# Reading a minibinder interface on peptide deformylase

A helical leucine of bacterial peptide deformylase lies where helices 1 and 3 of a 71-residue minibinder meet the target, in a site that mixes hydrophobic and acidic side chains. All structures and binding effects here are computed estimates, plausible but never measured.

Target: MRCLAPSSGFGYYRSQSSYMTIRSIFTLESSILRQKSANVKDSEIGAKELNELIFDMQETMEKADGIGLAAPQVGVSKRVIIAELSGCIQAFINPRIISRSMRKIKVDEGCLSVPNVFGFVKRSKSIKLSALDQNWNKIKKTFSGLDAVIIQHEIDHLDGILFIDKVEKFTRHQRL

Starting binder: SRAQAPSALRTFKNLSRIIERRGTPASNRIYDRLMREFELFEAAGGGKDEPALQRFRRAIARANREFFALP

The predicted pose of the binder on its target:
Amino acid sequence: MRCLAPSSGFGYYRSQSSYMTIRSIFTLESSILRQKSANVKDSEIGAKELNELIFDMQETMEKADGIGLAAPQVGVSKRVIIAELSGCIQAFINPRIISRSMRKIKVDEGCLSVPNVFGFVKRSKSIKLSALDQNWNKIKKTFSGLDAVIIQHEIDHLDGILFIDKVEKFTRHQRL
Amino acid sequence: SRAQAPSALRTFKNLSRIIERRGTPASNRIYDRLMREFELFEAAGGGKDEPALQRFRRAIARANREFFALP
Repeated sequence: MRCLAPSSGFGYYRSQSSYMTIRSIFTLESSILRQKSANVKDSEIGAKELNELIFDMQETMEKADGIGLAAPQVGVSKRVIIAELSGCIQAFINPRIISRSMRKIKVDEGCLSVPNVFGFVKRSKSIKLSALDQNWNKIKKTFSGLDAVIIQHEIDHLDGILFIDKVEKFTRHQRL
Repeated sequence: SRAQAPSALRTFKNLSRIIERRGTPASNRIYDRLMREFELFEAAGGGKDEPALQRFRRAIARANREFFALP
């Protein structure tokens, strides 16, 4: 299975409706967005709480029409991200970039925690990621293009970095 | 899986904006092809037809690879 899917074994009574599983998204004034998030400990791997967090982050991101989300954005200071990679949602636990390309690309980024703000940010075109996936398997995998951009953006959140810290040129926020 | 159509649409929305904002002849060709694939996807029922959904997902992946390979 190549995409994160709703847990069939854990949450058959978790409704497909969006009530009660949607978490509040914290905005740039919230101090949690500026903290370094804690590693998920071995004792937490596979626990009900971590599964619930990942599921709730997916529901929250989908409702907000986003393609990435980090746990601090929903008020949880843990190193967990989700990203929509090539049309599939993936979760990464304790993600770490272990190498990155010299070549960078500029992408007009936005963030659910900084509403109505967009700007060009330089990101590495390719990265090699070390993490646990949503099945608790260790992975080391290369991502490039949009997938690399999303992952770098979400990992920055785990280090208290917002994309606006890296913007080279803000793009026009339109509300004519 | 079962959430693939909404997921593909979110990726399409963000990727198409990024490609359009580049605005070069090469990126515009990629954009036009992706828009054509989106039109075909909508005409097939917007995710109700599984083969059309998978074609659309492949078109998104192709546009992503081609765009980020541009100089």

Each candidate mutates the parent, the best binder design so far.

## 1. I18V

Q: I18, on binder helix 1, rests against target V107. What happens with valine?

A: The candidate is expected to be a weaker binder and is dropped. No reliable pose emerges, but valine, one carbon smaller, may reach V107 less well.

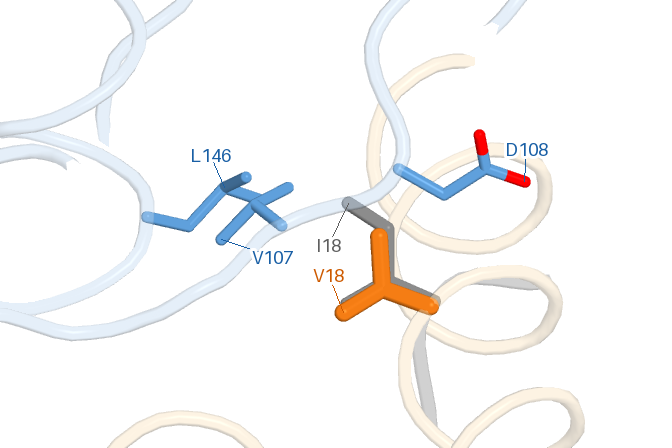
I18V near target V107, D108 and L146, with the old side chain gray, the new one orange and target residues blue. Each close-up shows one of several predicted models, with close polar atoms joined by dashes; the text counts only contacts that most of the models share.

## 2. F68Q

Q: F68, on helix 3, lies against target I105, V107, G145 and L146. How does glutamine fare?

A: A large predicted loss leaves the parent in place. The binder's placement becomes uncertain; a polar amide probably suits this hydrophobic patch poorly.

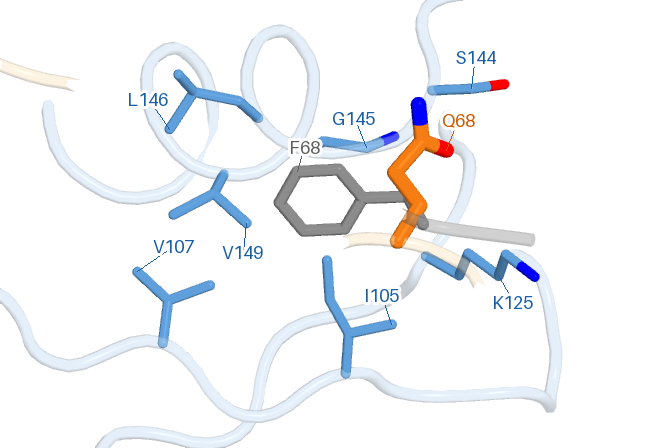
F68Q among target I105, V107, G145, L146 and V149.

## 3. S7I

Q: S7, on helix 1, hydrogen-bonds to target E84 and the backbone of G87. What does isoleucine do?

A: It is predicted to be harmless but no real help, so the parent stays. I7 packs against the same residues, and binder R21 gains contact with target F120. Packing may offset the lost hydrogen bonds.

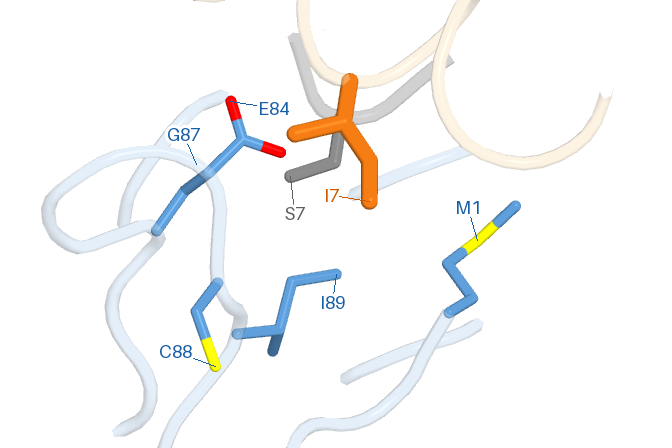
S7I beside target E84, G87, C88 and I89.

## 4. R21A/L70F

Q: R21, on helix 1, lies against target D108 and forms a salt bridge with it, while loop residue L70 grazes target R103. What follows from mutating both?

A: The modelled interface improves greatly, and this becomes the parent. A21 nestles against target D108 and F120, F70 brushes target R103 and I105, and binder A3 meets target P6. Alanine may let the helix settle closer, but neither mutation can be credited alone.

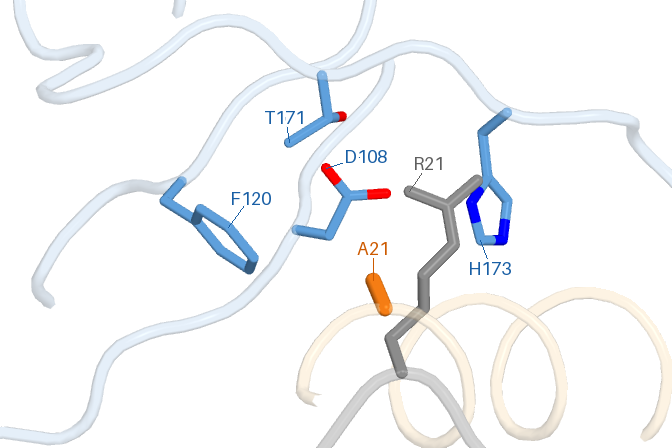
R21A near target D108 and F120.

## 5. F67G

Q: F67, on helix 3, only skims target I105. What is the effect of glycine?

A: It is predicted to be very harmful and is discarded. There is no dependable pose, and so light a contact does not explain the loss. Glycine may destabilize the helix or remove packing within the binder.

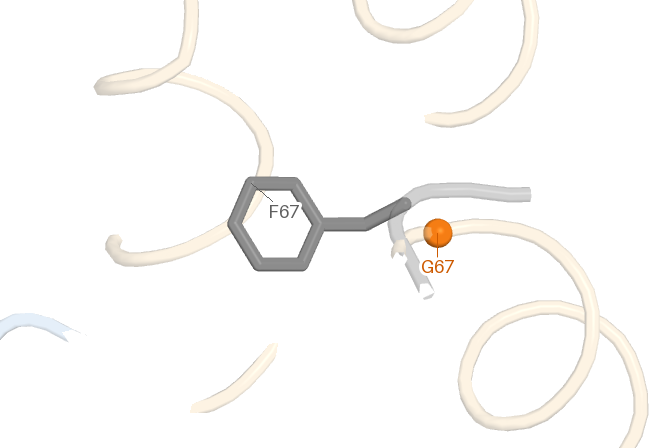
F67G, with no target residue near enough to draw.

## 6. F68M/P71T

Q: F68 covers target I105, V107, G145 and L146, and its backbone now hydrogen-bonds to target K125. The binder's terminal P71 grazes target R103. How does this pair compare?

A: The candidate is expected to be a much weaker binder, so the parent stands. Its position on the target is unresolved. Losing the aromatic ring is a plausible cause, though P71T may contribute.

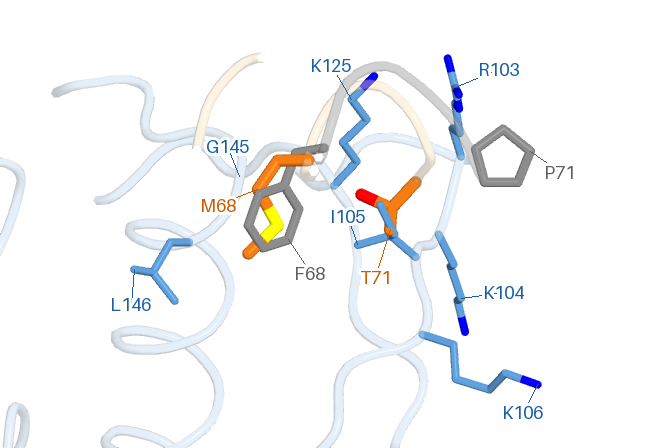
F68M/P71T laid onto the parent's pose, near target R103, I105, K125 and L146.

## 7. S16D/A21I

Q: On helix 1, S16 has no lasting target contact, and A21 touches target D108 and F120. What do aspartate and isoleucine bring?

A: They bring a large predicted loss and are not kept. No trustworthy pose results. Isoleucine may crowd the target, or aspartate may weaken the helix; the effects cannot be separated.

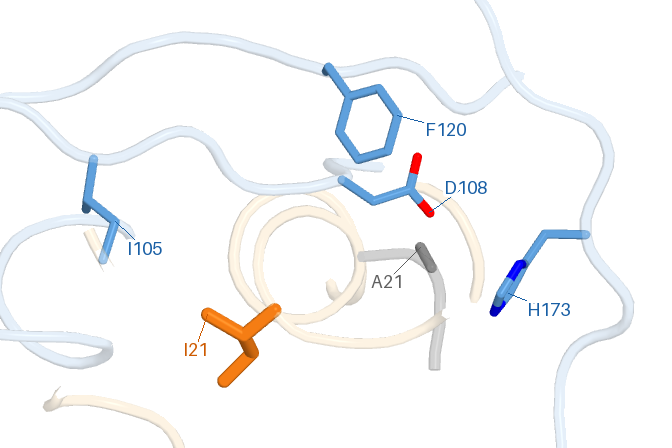
A21I laid onto the parent's pose, beside target D108 and F120.

## 8. S7F/F68L

Q: S7 hydrogen-bonds to target E84 and G87, and F68 covers the patch around target V107. How do phenylalanine and leucine perform in their places?

A: Together they are predicted to be very harmful, and the parent remains. The binder cannot be placed reliably. Leucine may underfill the patch, or a ring at position 7 may be too bulky.

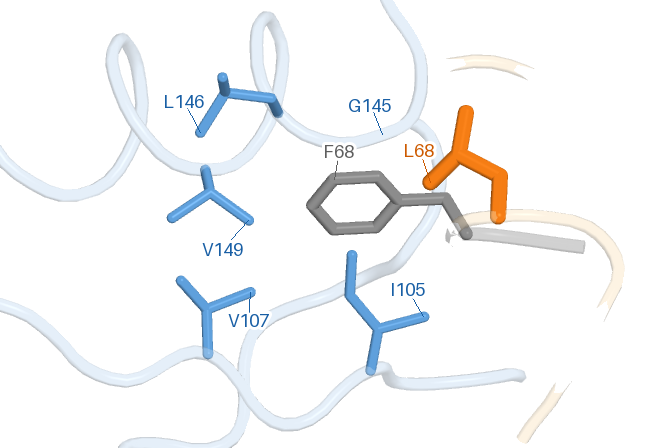
F68L among target I105, V107, G145, L146 and V149.

## 9. A21Y

Q: A21 sits against target D108 and F120. What happens with tyrosine?

A: The modelled interface deteriorates sharply, so alanine stays. Y21 still touches target D108 but trades F120 for T171 and R172, suggesting that the ring cannot fit where the methyl group does.

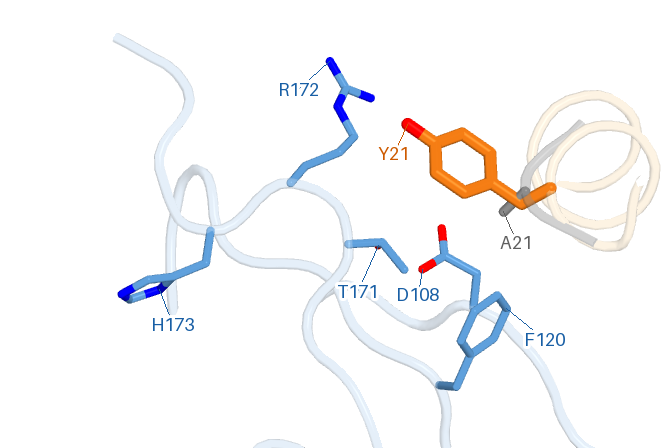
A21Y with target D108, F120, T171 and R172.

## 10. F68M

Q: F68 contacts target I105, V107, G145 and L146, with a backbone hydrogen bond to K125. What does methionine do alone?

A: The predicted loss is large, and the mutation is rejected. M68 keeps target I105, G145 and the K125 bond but loses V107 and L146. A flexible chain apparently cannot cover the patch as a broad ring does.

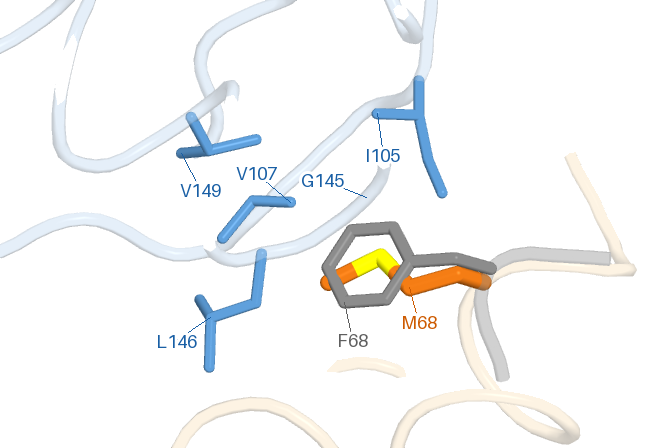
F68M near target I105, V107, G145 and L146.

## 11. N14H

Q: N14, on helix 1, leans on target I67. How does histidine compare?

A: This candidate is expected to be a stronger binder and becomes the parent. H14 keeps that contact and adds a hydrogen bond to the backbone of target D65. Its ring likely suits this loop by offering both a packing surface and polar nitrogens.

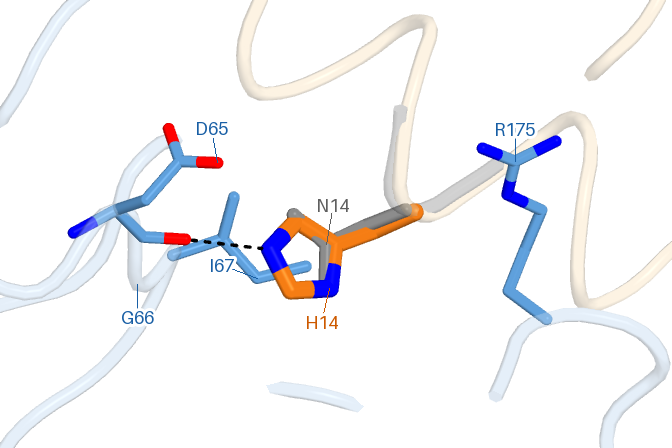
N14H beside target D65, G66 and I67.

## 12. F68M

Q: In the new parent, F68 touches target V149 as well as its earlier partners. How does methionine fare now?

A: It is predicted to be harmful, so phenylalanine stays. M68 holds target I105, G145, L146 and the K125 bond but misses V107 and V149. Retaining L146 may explain why the loss is milder than before.

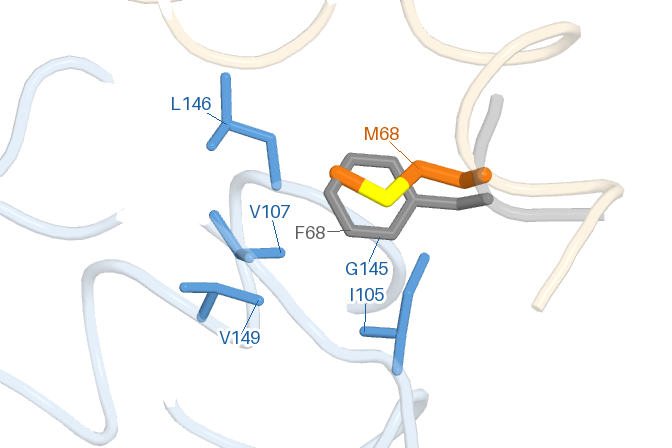
F68M with target I105, V107, G145, L146 and V149.

## 13. T11I

Q: T11, on helix 1, makes only glancing contact with target I67, E84 and L146. What does isoleucine change?

A: It gives a predicted gain and is carried forward. I11 packs against target E84 and S86, while new hydrogen bonds join binder R22 to the target K106 backbone and the binder F70 backbone to target K125. The larger nonpolar side chain probably fills spare room.

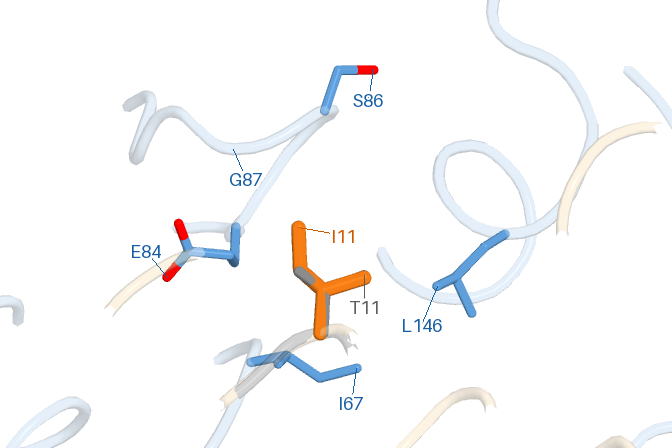
T11I near target I67, E84, S86 and L146.

## 14. H14I

Q: H14 touches target I67 and hydrogen-bonds to the D65 backbone. What follows with isoleucine?

A: The modelled interface deteriorates, and histidine is retained. I14 touches I67, but its side chain cannot hydrogen-bond. Binder L15 and N64 also lose target L146, and binder R22 loses target K106, so histidine may help seat the whole binder.

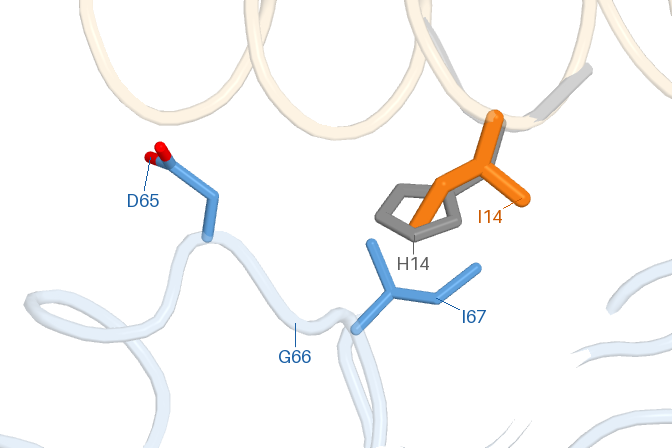
H14I beside target D65, G66 and I67.

## 15. R17I

Q: R17, on helix 1, forms a salt bridge with target D108, hydrogen-bonds to its backbone and lies against target F118. How does isoleucine do?

A: A weaker binder is expected, so the parent holds. I17 touches target H173 instead, and binder R22 gains target I105. This packing apparently cannot replace arginine's charge pairing and hydrogen bond.

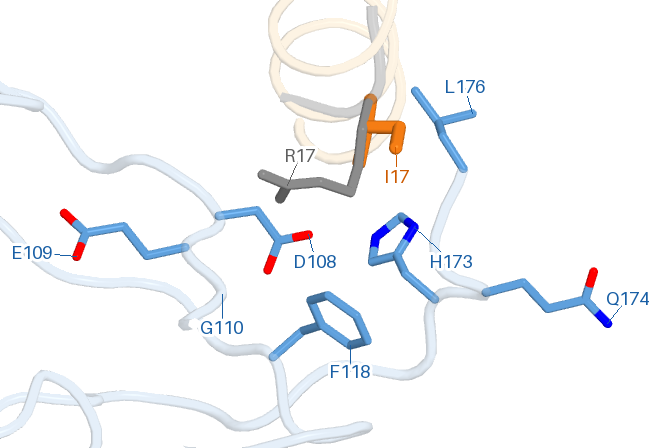
R17I with target D108, F118 and H173.

## 16. E20V/A21Q

Q: On helix 1, E20 has no consistent target partner, while A21 meets target D108 and F120. What comes of valine and glutamine?

A: The result is a predicted loss, and both are dropped. V20 makes no steady contact and Q21 keeps alanine's partners, but binder R22 and F70 lose their hydrogen bonds to target K106 and K125. Glutamine's bulk may shift the binder, though E20V could share the blame.

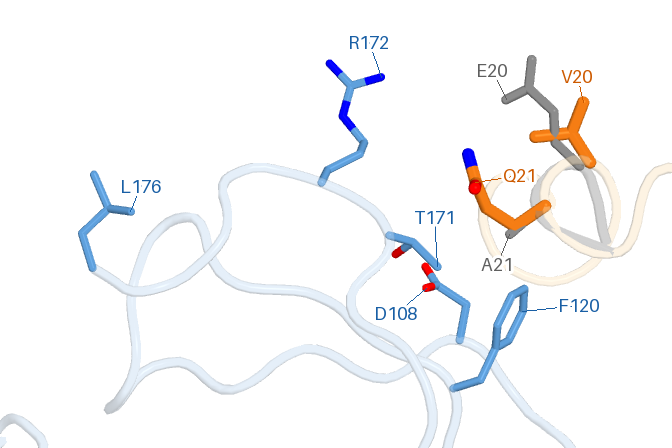
E20V/A21Q near target D108, F120, T171 and R172.

## 17. A69W

Q: A69, on helix 3, scarcely reaches target K125. What is the effect of tryptophan?

A: The mutation is predicted to be harmful and is set aside. W69 still only brushes K125, while binder R22 and F70 lose their hydrogen bonds to the target. The ring may disturb the fit without adding useful packing.

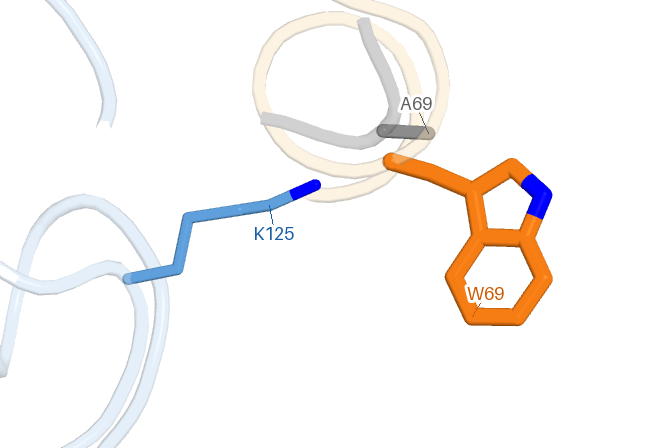
A69W beside target K125.

## 18. I18K

Q: I18 packs against target V107. What happens with lysine?

A: The candidate is expected to be a far weaker binder, and the parent stays. No credible pose is found; burying a charge against a nonpolar valine is probably costly.

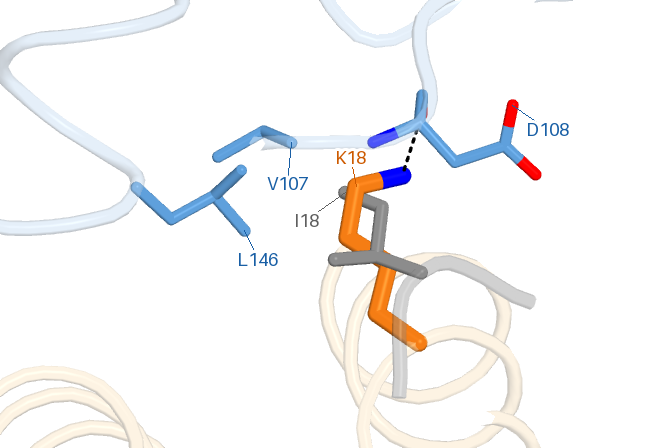
I18K near target V107, D108 and L146.

## The resulting design

Candidate 13 is the best overall. It carries T11I/N14H/R21A/L70F and is expected to be a much stronger binder than the starting design.

Final binder: SRAQAPSALRIFKHLSRIIEARGTPASNRIYDRLMREFELFEAAGGGKDEPALQRFRRAIARANREFFAFP

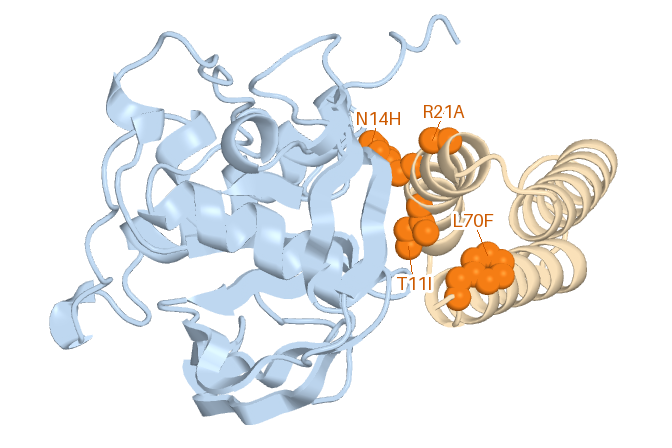
The final complex, with the target pale blue, the binder pale orange and side chains that differ from the start as orange spheres.

## What this target wants

The predictions favor hydrophobic side chains of the appropriate shape on the target patch around I105, V107 and L146: phenylalanine at binder position 68 and isoleucine at 18, supported by F67. Binder L15 and N64 also contact this area, though neither is tested.

Along binder helix 1, they favor isoleucine at 11 against target E84 and S86, a hydrogen-bonding histidine at 14 for the target D65 backbone, arginine at 17 for target D108, and a small alanine at 21 beside target F120. Binder R10 and K13, also untested, pair with the target's acidic side chains, while position 7 accepts serine or isoleucine.

The predictions argue against replacing the ring at binder position 68, shortening or charging 18, enlarging 21, removing the polar contacts at 14 and 17, and placing glycine at 67 or tryptophan at 69.